The surface covered by the binder in this study is a stretch of beta strands bordered by helices and loops, with hydrophobic side chains lying among polar and charged ones. It belongs to a DUF3293 domain-containing protein from Leptospira ognonensis, and the binder is a 115-residue nanobody. All structures and binding outcomes described here come from computation, not from measurement.

Target sequence: MADIKSYYLATNYKVAVFTLPIRIGQIHPELEALLLSYGHTQWCYLTSWNPRSQWQELETNQSRNKELLSMIEETPSYKVFPGVGESPDGDWSEESFLILGMDEKAGYRLAVKFEQNAFVCGEKGSVAKLVMTELS

Starting nanobody: QVQLVESGGGLVQAGGSLRLSCAASGFTGIPSLMYWYRQAPGKEREWVAAIFTSGSLQEYADSVKGRFTISRDNAKNTVYLQMNSLKPEDTAVYYCYVNFGGKYWGQGTQVTVSA

This is the structural model for those sequences.
């Protein structure tokens, strides 16, 4: 899905504690500082809203994210911050989590479990990257 | 056409409490994340708190953790900030903020905490 990948690349990955969104292909100075302060080197940005990019009712999406958060919290070393993935023109948004301490493999497993077409992750000192999932 | 209207500010003694409200109107839906910011005289505007639409996750600036509580009433499209154990350094204009289809700030409500 070339169109959907381009959409993810253009998305503003906002975090409540940051002044600027995370952008794929960029290093984010506030995120670098946050990682250092918590002693983490890896992070993921995840949502369970709108599985397979299919619109869902708000209550359904909220229930899905409660489940995702519960699973994230099974790992006490993760630190979670509220975020919102926002479309380039600002007409679409999805409640999301920034998770410090989560590596790419753990993020991938959760993204697939919640039927997400993609997620964002990275390592301290490296650019944010988009990971496309393979859903059956 | 989006409007955010804050209320509930005022003068209070140190150690007191205030509850701020922010009524949102003109949105086509419920914003997924709503914020409080504040700006003290001569200082940069700073983030105070944020909350998801679901109410399942909130986050606070370190300076207010344990004293302030953010909450939402989605039926009224309103966000609240309960401020307890107020200190003179909490004196500021408090703003409601939403970034959904644009950047929208309320007019602000003044909170003044006297020693």
């Amino acid at each position: 899905m070339a169109d959907i990948k381009s959409y993810y690349l253009a998305t503003n990955y906002k975090v409540a504690v940051f002044t600027l969104p995370i952008r794929i292909g960029q290093i984010h100075p506030e995120l670098e500082a946050l990682l250092l302060s918590y002693g983490h080197t890896q992070w993921c940005y995840l949502t369970s809203w709108n599985p397979r990019s299919q619109w869902q009712e708000l209550e359904t999406n909220q229930s899905r994210n409660k489940e995702l958060l519960s699973m994230i919290e099974e790992t006490p070393s993760y630190k979670v911050f509220p975020g919102v993935g926002e479309s380039p023109d600002g007409d679409w948004s999805e409640e999301s989590f920034l998770i410090l301490g989560m590596d790419e493999k753990a993020g991938y497993r959760l993204a697939v479990k919640f039927e997400q077409n993609a997620f964002v992750c990275g390592e301290k000192g490296s650019v944010a990257k988009l990971v496309m999932t393979e859903l059956s | 056409q989006v409007q955010l209207v804050e209320s509930g500010g005022g003068l209070v003694q140190a150690g007191g409490s205030l509850r701020l409200s922010c009524a949102a109107s003109g949105f086509t839906g419920i914003p997924s994340l709503m914020y409080w910011y504040r700006q003290a005289p001569g200082k940069e505007r700073e983030w105070v708190a944020a909350i998801f639409t679901s109410g399942s996750l909130q986050e606070y600036a370190d300076s207010v953790k344990g004293r302030f509580t953010i909450s939402r009433d989605n039926a009224k499209n309103t966000v609240y900030l309960q401020m307890n154990s107020l200190k003179p350094e909490d004196t500021a204009v408090y703003y409601c903020y939403v970034n959904f289809g644009g950047k929208y700030w309320g007019q602000g409500t003044q909170v003044t905490v006297s020693a």

Residues are numbered sequentially along each chain, not by an antibody scheme. Each candidate is made from, and compared with, the best design so far, called the reference. The first reference is the starting nanobody, which the calculation cannot place reliably on the target.

## Candidate 1: Thr53Val

Binder Thr53 lies in CDR2 and has no contacts that can be assigned. What happens when Thr53Val replaces its hydroxyl with a methyl group?

The candidate ranks lower, and threonine stays. Its placement is also uncertain, so contacts cannot explain the result.

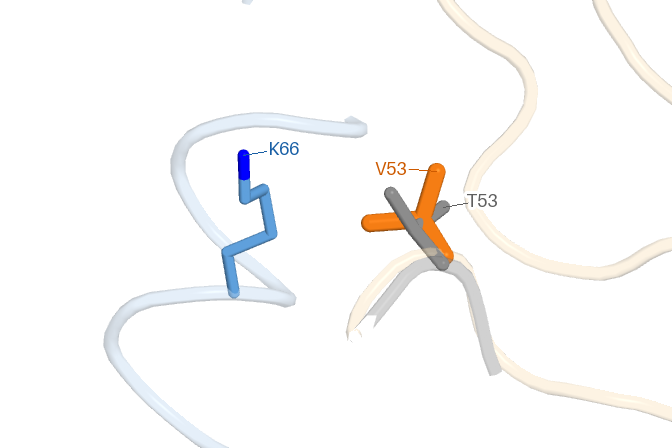
Thr53Val near target Lys66, with the old binder laid onto the new pose, the old side chain gray, the new one orange and the target residue blue. Throughout, dashed lines are the polar contacts of just the one model drawn; the text follows the consensus of the predictions, so the two can differ.

## Candidate 2: Tyr35Trp

Binder Tyr35, in CDR1, likewise has no dependable partner. How does the larger ring of Tyr35Trp fare?

It comes out behind in the prediction and is dropped. There is still no trustworthy pose from which to read a cause.

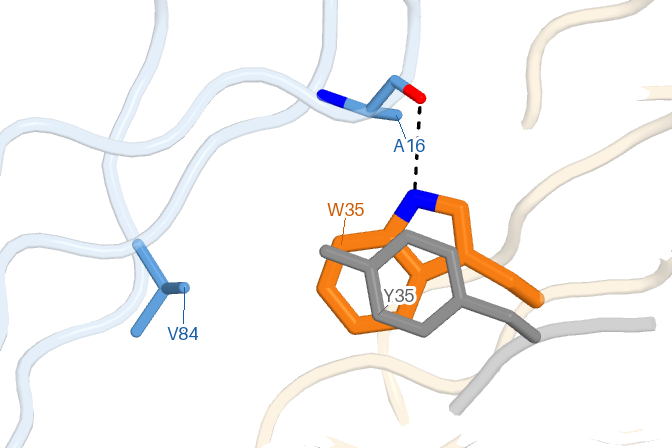
Tyr35Trp with target Ala16 and Val84.

## Candidate 3: Phe52Met

Phe52Met exchanges a rigid CDR2 ring, whose contacts are undefined, for a flexible hydrophobic chain. Which does the calculation prefer?

The modelled interface improves with methionine, and this candidate becomes the reference. The nanobody now has a credible pose, with Met52 against target Pro82, Glu95, Ser96 and Phe97. Methionine probably adapts to this strand surface more easily than a ring can.

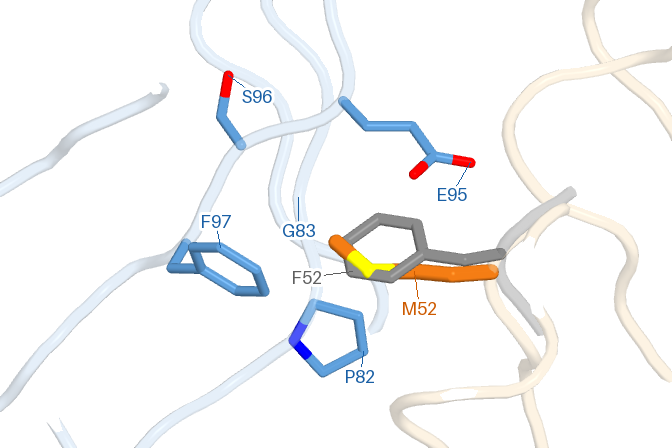
Phe52Met with target Pro82, Gly83, Glu95, Ser96 and Phe97.

## Candidate 4: Ile30Ser

In CDR1, Ile30 only grazes target Leu58. What follows when Ile30Ser makes it small and polar?

The change is disfavored by the calculation and is not kept. Ser30 makes a backbone hydrogen bond to target Gln62, and binder Lys103 gains a salt bridge with target Glu86. These gains do not explain the decline, though exposed polar contacts often add little because water competes for them.

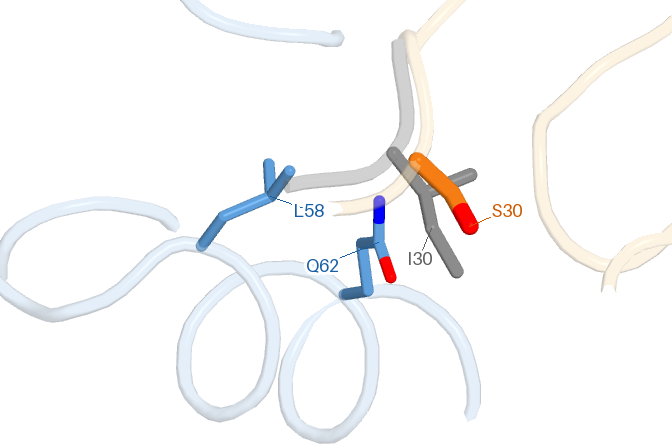
Ile30Ser with target Leu58 and Gln62, the old binder laid onto the new pose.

## Candidate 5: Ser32Leu

Ser32 of CDR1 rests against target Val84. What does the longer, nonpolar side chain of Ser32Leu do?

This candidate is predicted to bind more tightly and takes over as the reference. Leu32 lies against target Trp49, Ser93 and Glu95, while binder Thr53 also settles onto that glutamate. The extra reach likely lets the loop cover surface that serine leaves open.

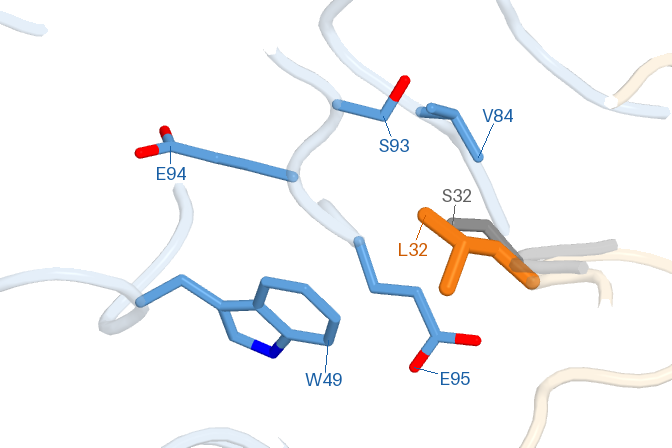
Ser32Leu with target Trp49, Val84, Ser93 and Glu95.

## Candidate 6: Ser54Asp

Ser54 in CDR2 makes only light contact with target Gln62. How does the interface respond to the negative charge of Ser54Asp?

It deteriorates sharply in the model, so serine remains. The nanobody no longer has a reliable placement. The loop in this reference may accommodate a carboxylate poorly, but no contacts are available to confirm that.

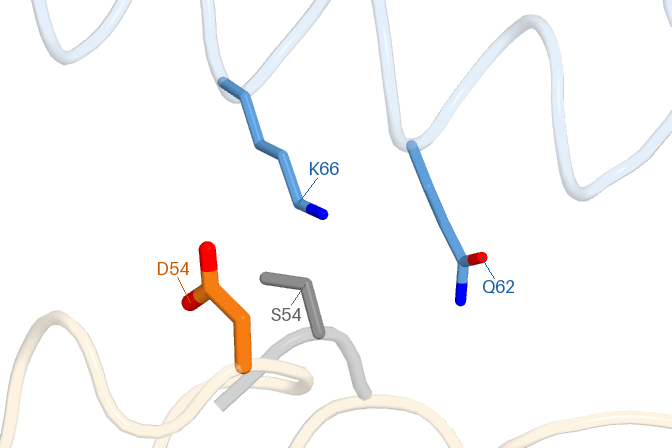
Ser54Asp with target Gln62 and Lys66.

## Candidate 7: Ile30Ser

With Leu32 in the binder, Ile30 now sits firmly against target Leu58. How does Ile30Ser fare in this setting?

It ranks far lower and is discarded. Ser30 just brushes target Leu58, and binder Thr53 loses its packing against target Glu95. The penalty exceeds that in candidate 4, plausibly because isoleucine now has more hydrophobic contact to lose.

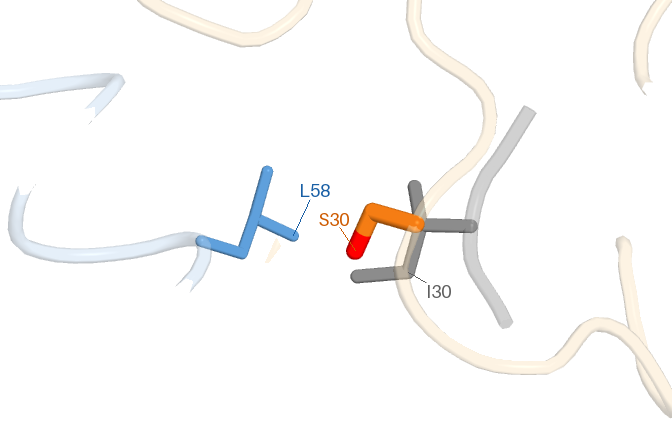
Ile30Ser beside target Leu58.

## Candidate 8: Pro31Ser

Pro31 in CDR1 has no persistent contact with the target. Does Pro31Ser make a difference?

Yes, the candidate is predicted to bind more weakly, and the reference stands. Ser31 finds no lasting partner either, so the contacts offer no explanation. Proline restricts the backbone, and an effect on loop shape is possible.

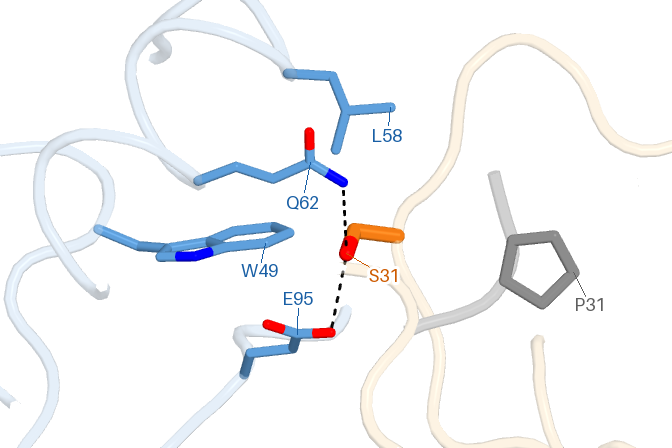
Pro31Ser with target Trp49, Leu58, Gln62 and Glu95, the old binder laid onto the new pose.

## Candidate 9: Ile30Ser/Pro31Ser/Asn99Ser

Binder Ile30 leans on target Leu58, binder Pro31 lacks a steady partner, and Asn99 in CDR3 skims target Lys14. What if all three become serine?

The combination comes out behind in the prediction and is set aside. Ser30 lies against target Leu58, which Ser31 just reaches. Ser99 hydrogen-bonds to target Glu86, and binder Gly102 forms a hydrogen bond with target Gly90, backbone to backbone. These additions may fail to repay the loss of isoleucine, although the three effects cannot be separated.

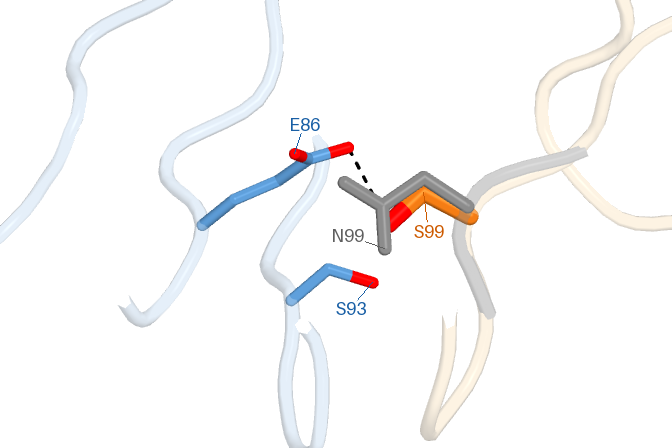
Asn99Ser with target Glu86 and Ser93, the old binder laid onto the new pose.

## Candidate 10: Leu32Gly

Binder Leu32 covers target Trp49, Ser93 and Glu95. What is the effect of removing its side chain with Leu32Gly?

The calculation strongly disfavors it, and leucine is retained. Gly32 hardly reaches target Glu95. Binder Thr53 gains contact with target Leu58 but loses its hydrogen bond to Gln62 and its packing on Glu95. A side chain at position 32 thus seems to help seat the neighboring CDR2, and glycine may also loosen CDR1.

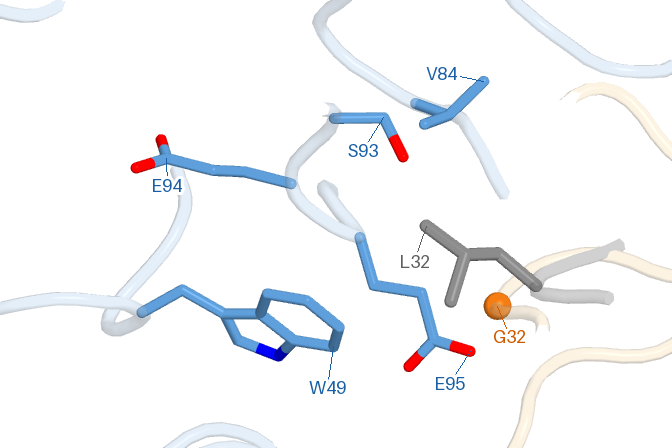
Leu32Gly with target Trp49, Val84, Ser93 and Glu95.

## Candidate 11: Leu33Gly

Next along CDR1, Leu33 lies over target Gly83 and Val84. Where does Leu33Gly rank?

It ranks far lower than the reference, which is kept. No dependable pose remains. Target Gly83 leaves the strand backbone open to close packing, so the likely costs are lost cover there and a more mobile binder loop.

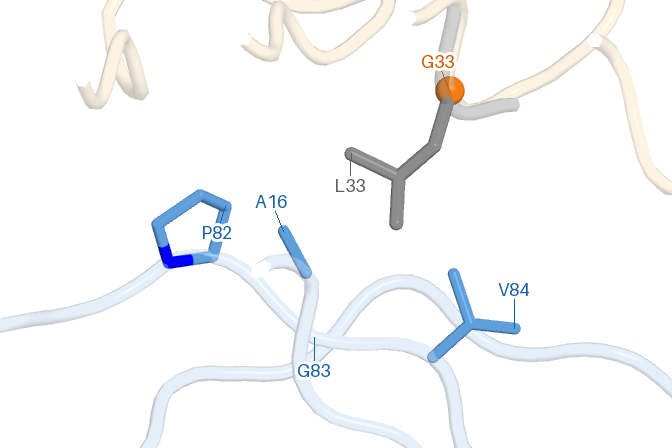
Leu33Gly laid onto the earlier design's pose, with target Ala16, Pro82, Gly83 and Val84.

## Candidate 12: Pro31Ser/Thr53Ser/Asn99Ser

Binder Thr53 hydrogen-bonds to target Gln62 and Glu95, and also engages that glutamate through packing and a backbone hydrogen bond. Binder Pro31 has no regular contact, and Asn99 is at the edge of contact with target Lys14. How do serines at these three positions fare?

Together they come out ahead in the prediction, and all are carried forward. Ser53 keeps the hydrogen bonds without the packing, Ser31 grazes target Glu95, and Ser99 hydrogen-bonds to target Lys14. Binder Ser56 now meets target Lys66, while binder Leu57 leaves target Val80.

The loops may be settling differently around a preserved hydroxyl at position 53. No single change can take the credit, but Pro31Ser, unfavorable alone, is evidently acceptable in this company.

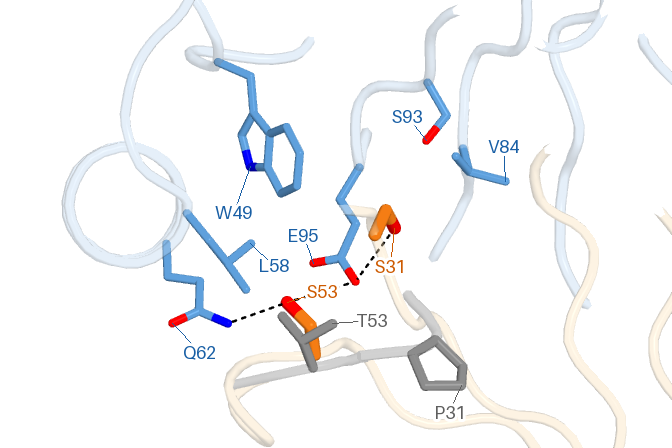
Thr53Ser and Pro31Ser with target Trp49, Leu58, Gln62 and Glu95.

## Candidate 13: Met52Leu

Binder Met52 nestles against target Pro82, Glu95, Ser96 and Phe97. What comes of Met52Leu, which is similar in size but branched?

Weaker binding is predicted, so methionine stays. Leu52 keeps the other partners but loses target Ser96. Since phenylalanine also trails methionine, this site appears to reward a flexible, unbranched shape beyond hydrophobicity alone.

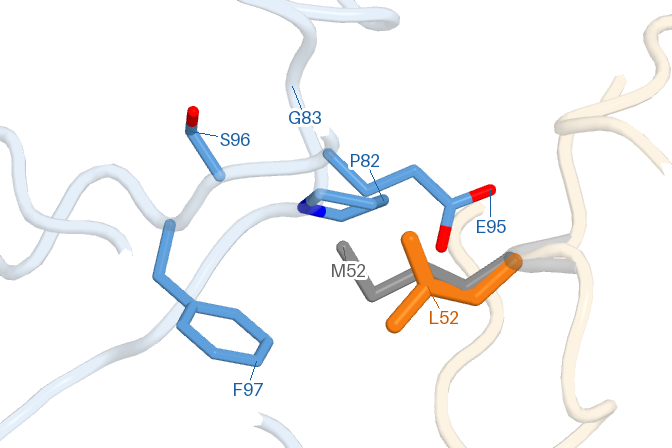
Met52Leu with target Pro82, Glu95, Ser96 and Phe97.

## Candidate 14: Leu32Arg

In the current reference, binder Leu32 has only a glancing contact with target Glu95. How does the positive charge of Leu32Arg affect the design?

The change is favored by the calculation and enters the reference. Arg32 lightly touches target Ser93 and Glu95, with no salt bridge seen. Its length and a general attraction to the glutamate may help, but such faint contacts leave the cause uncertain.

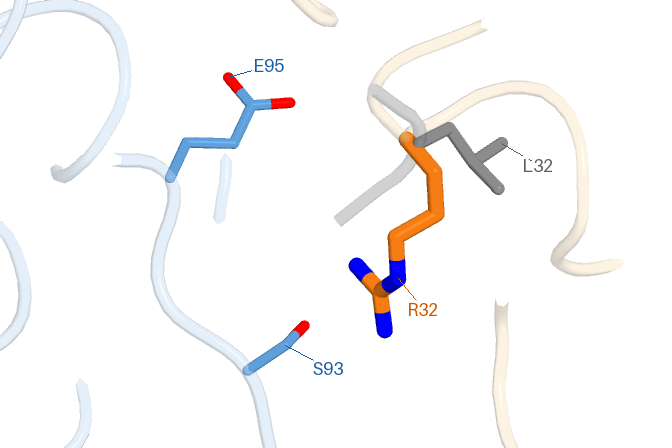
Leu32Arg with target Ser93 and Glu95.

## Candidate 15: Ser31Asp/Arg32His/Leu33Val

In CDR1, Ser31 brushes target Leu58, Arg32 skims target Ser93 and Glu95, and Leu33 has a backbone hydrogen bond to that glutamate. What happens when they become aspartate, histidine and valine?

The modelled interface deteriorates, and none of the changes is kept. Val33 retains the backbone bond and sits against target Val84 and Glu95, while Asp31 and His32 only graze the glutamate. Binder Glu59 loses its salt bridge with target Lys79. That loss, or a more negative loop beside target Glu95, could be responsible.

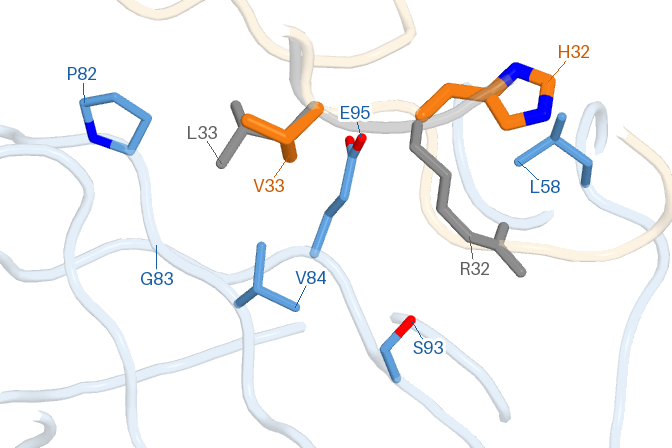
Leu33Val and Arg32His with target Val84, Ser93 and Glu95.

## Candidate 16: Leu33Thr/Ser53Asp/Ser56Trp

Binder Leu33 and Ser53 both make backbone hydrogen bonds to target Glu95, and Ser53 further bonds to target Gln62 and Glu95. Binder Ser56 rests on target Lys66. How do threonine, aspartate and tryptophan fare in their places?

The candidate falls far behind in the prediction, leaving the reference unchanged. It cannot be placed with confidence. Asp53 would put a negative charge where a hydrogen-bond donor faces target Glu95, a plausible cause, but the polar Thr33 or bulky Trp56 could also contribute.

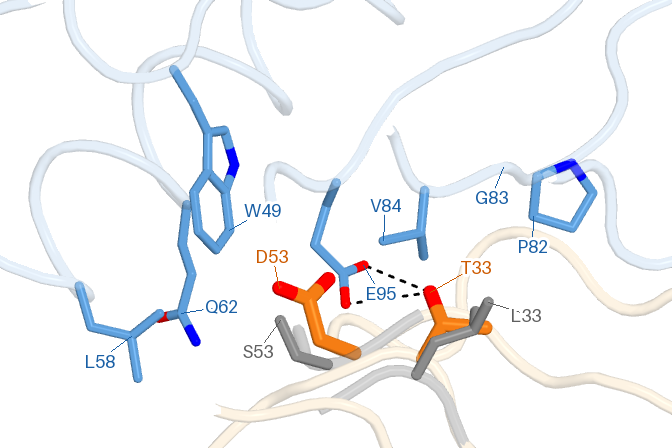
Ser53Asp and Leu33Thr with target Gln62, Gly83, Val84 and Glu95.

## Candidate 17: Ser54Asp

Binder Ser54 now lies snugly against target Gln62. What does Ser54Asp do in this reference?

The two designs rank about level, and serine is kept. Asp54 contacts target Gln62 and Lys66 and forms a salt bridge with the lysine, which may just offset the cost of drawing a carboxylate out of water. The same change is heavily penalized in candidate 6, so its effect depends on the rest of the binder.

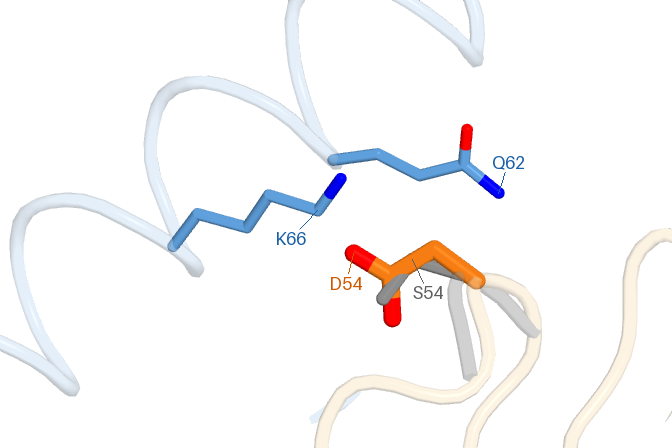
Ser54Asp beside target Gln62 and Lys66.

## The resulting design

The best design overall is candidate 14, which carries Pro31Ser/Ser32Arg/Phe52Met/Thr53Ser/Asn99Ser relative to the start. It ranks far higher than the starting nanobody, and its interface is predicted with confidence.

Final nanobody: QVQLVESGGGLVQAGGSLRLSCAASGFTGISRLMYWYRQAPGKEREWVAAIMSSGSLQEYADSVKGRFTISRDNAKNTVYLQMNSLKPEDTAVYYCYVSFGGKYWGQGTQVTVSA

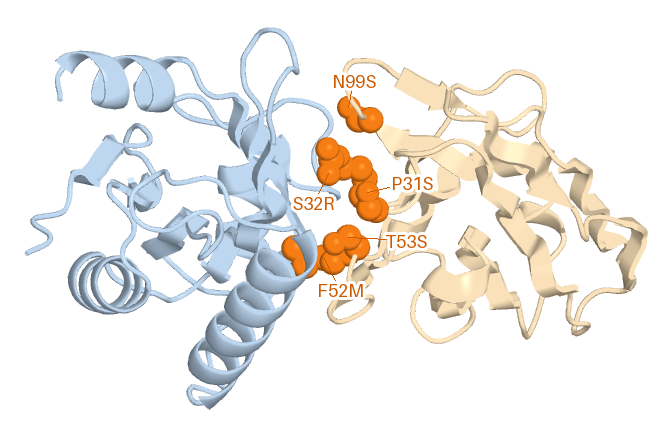
The final complex, with the target pale blue, the binder pale orange and the side chains that differ from the start as orange spheres.

The predictions favor an interface centered on CDR2. Binder position 52 does best with flexible, hydrophobic methionine, which joins Leu57 over target Pro82 and Phe97. Position 53 suits a small hydroxyl side chain that hydrogen-bonds to target Gln62 and Glu95. Binder Ser54 and Ser56 rest on target Gln62 and Lys66, and binder Glu59 pairs with target Lys79 while lying against Phe81 and Pro82.

In CDR1, the calculation prefers isoleucine at 30 and a long side chain at 32, with arginine ahead of leucine. It also favors keeping Leu33, whose backbone bonds to target Glu95. Binder Tyr35 and framework Trp47 cover target Ala16, with the tryptophan also reaching target Val17. Ser99 in CDR3 hydrogen-bonds to target Glu86 in the final model, though its partner varies and it is never tested alone.

The predictions argue against glycine at binder positions 32 or 33, serine at 30, and phenylalanine or leucine at 52. Less securely, they discourage tryptophan at 35, valine at 53 and acidic side chains facing target Glu95. They favor preserving close packing and the hydrogen bonds around that glutamate, since an added polar contact elsewhere does not by itself ensure tighter predicted binding.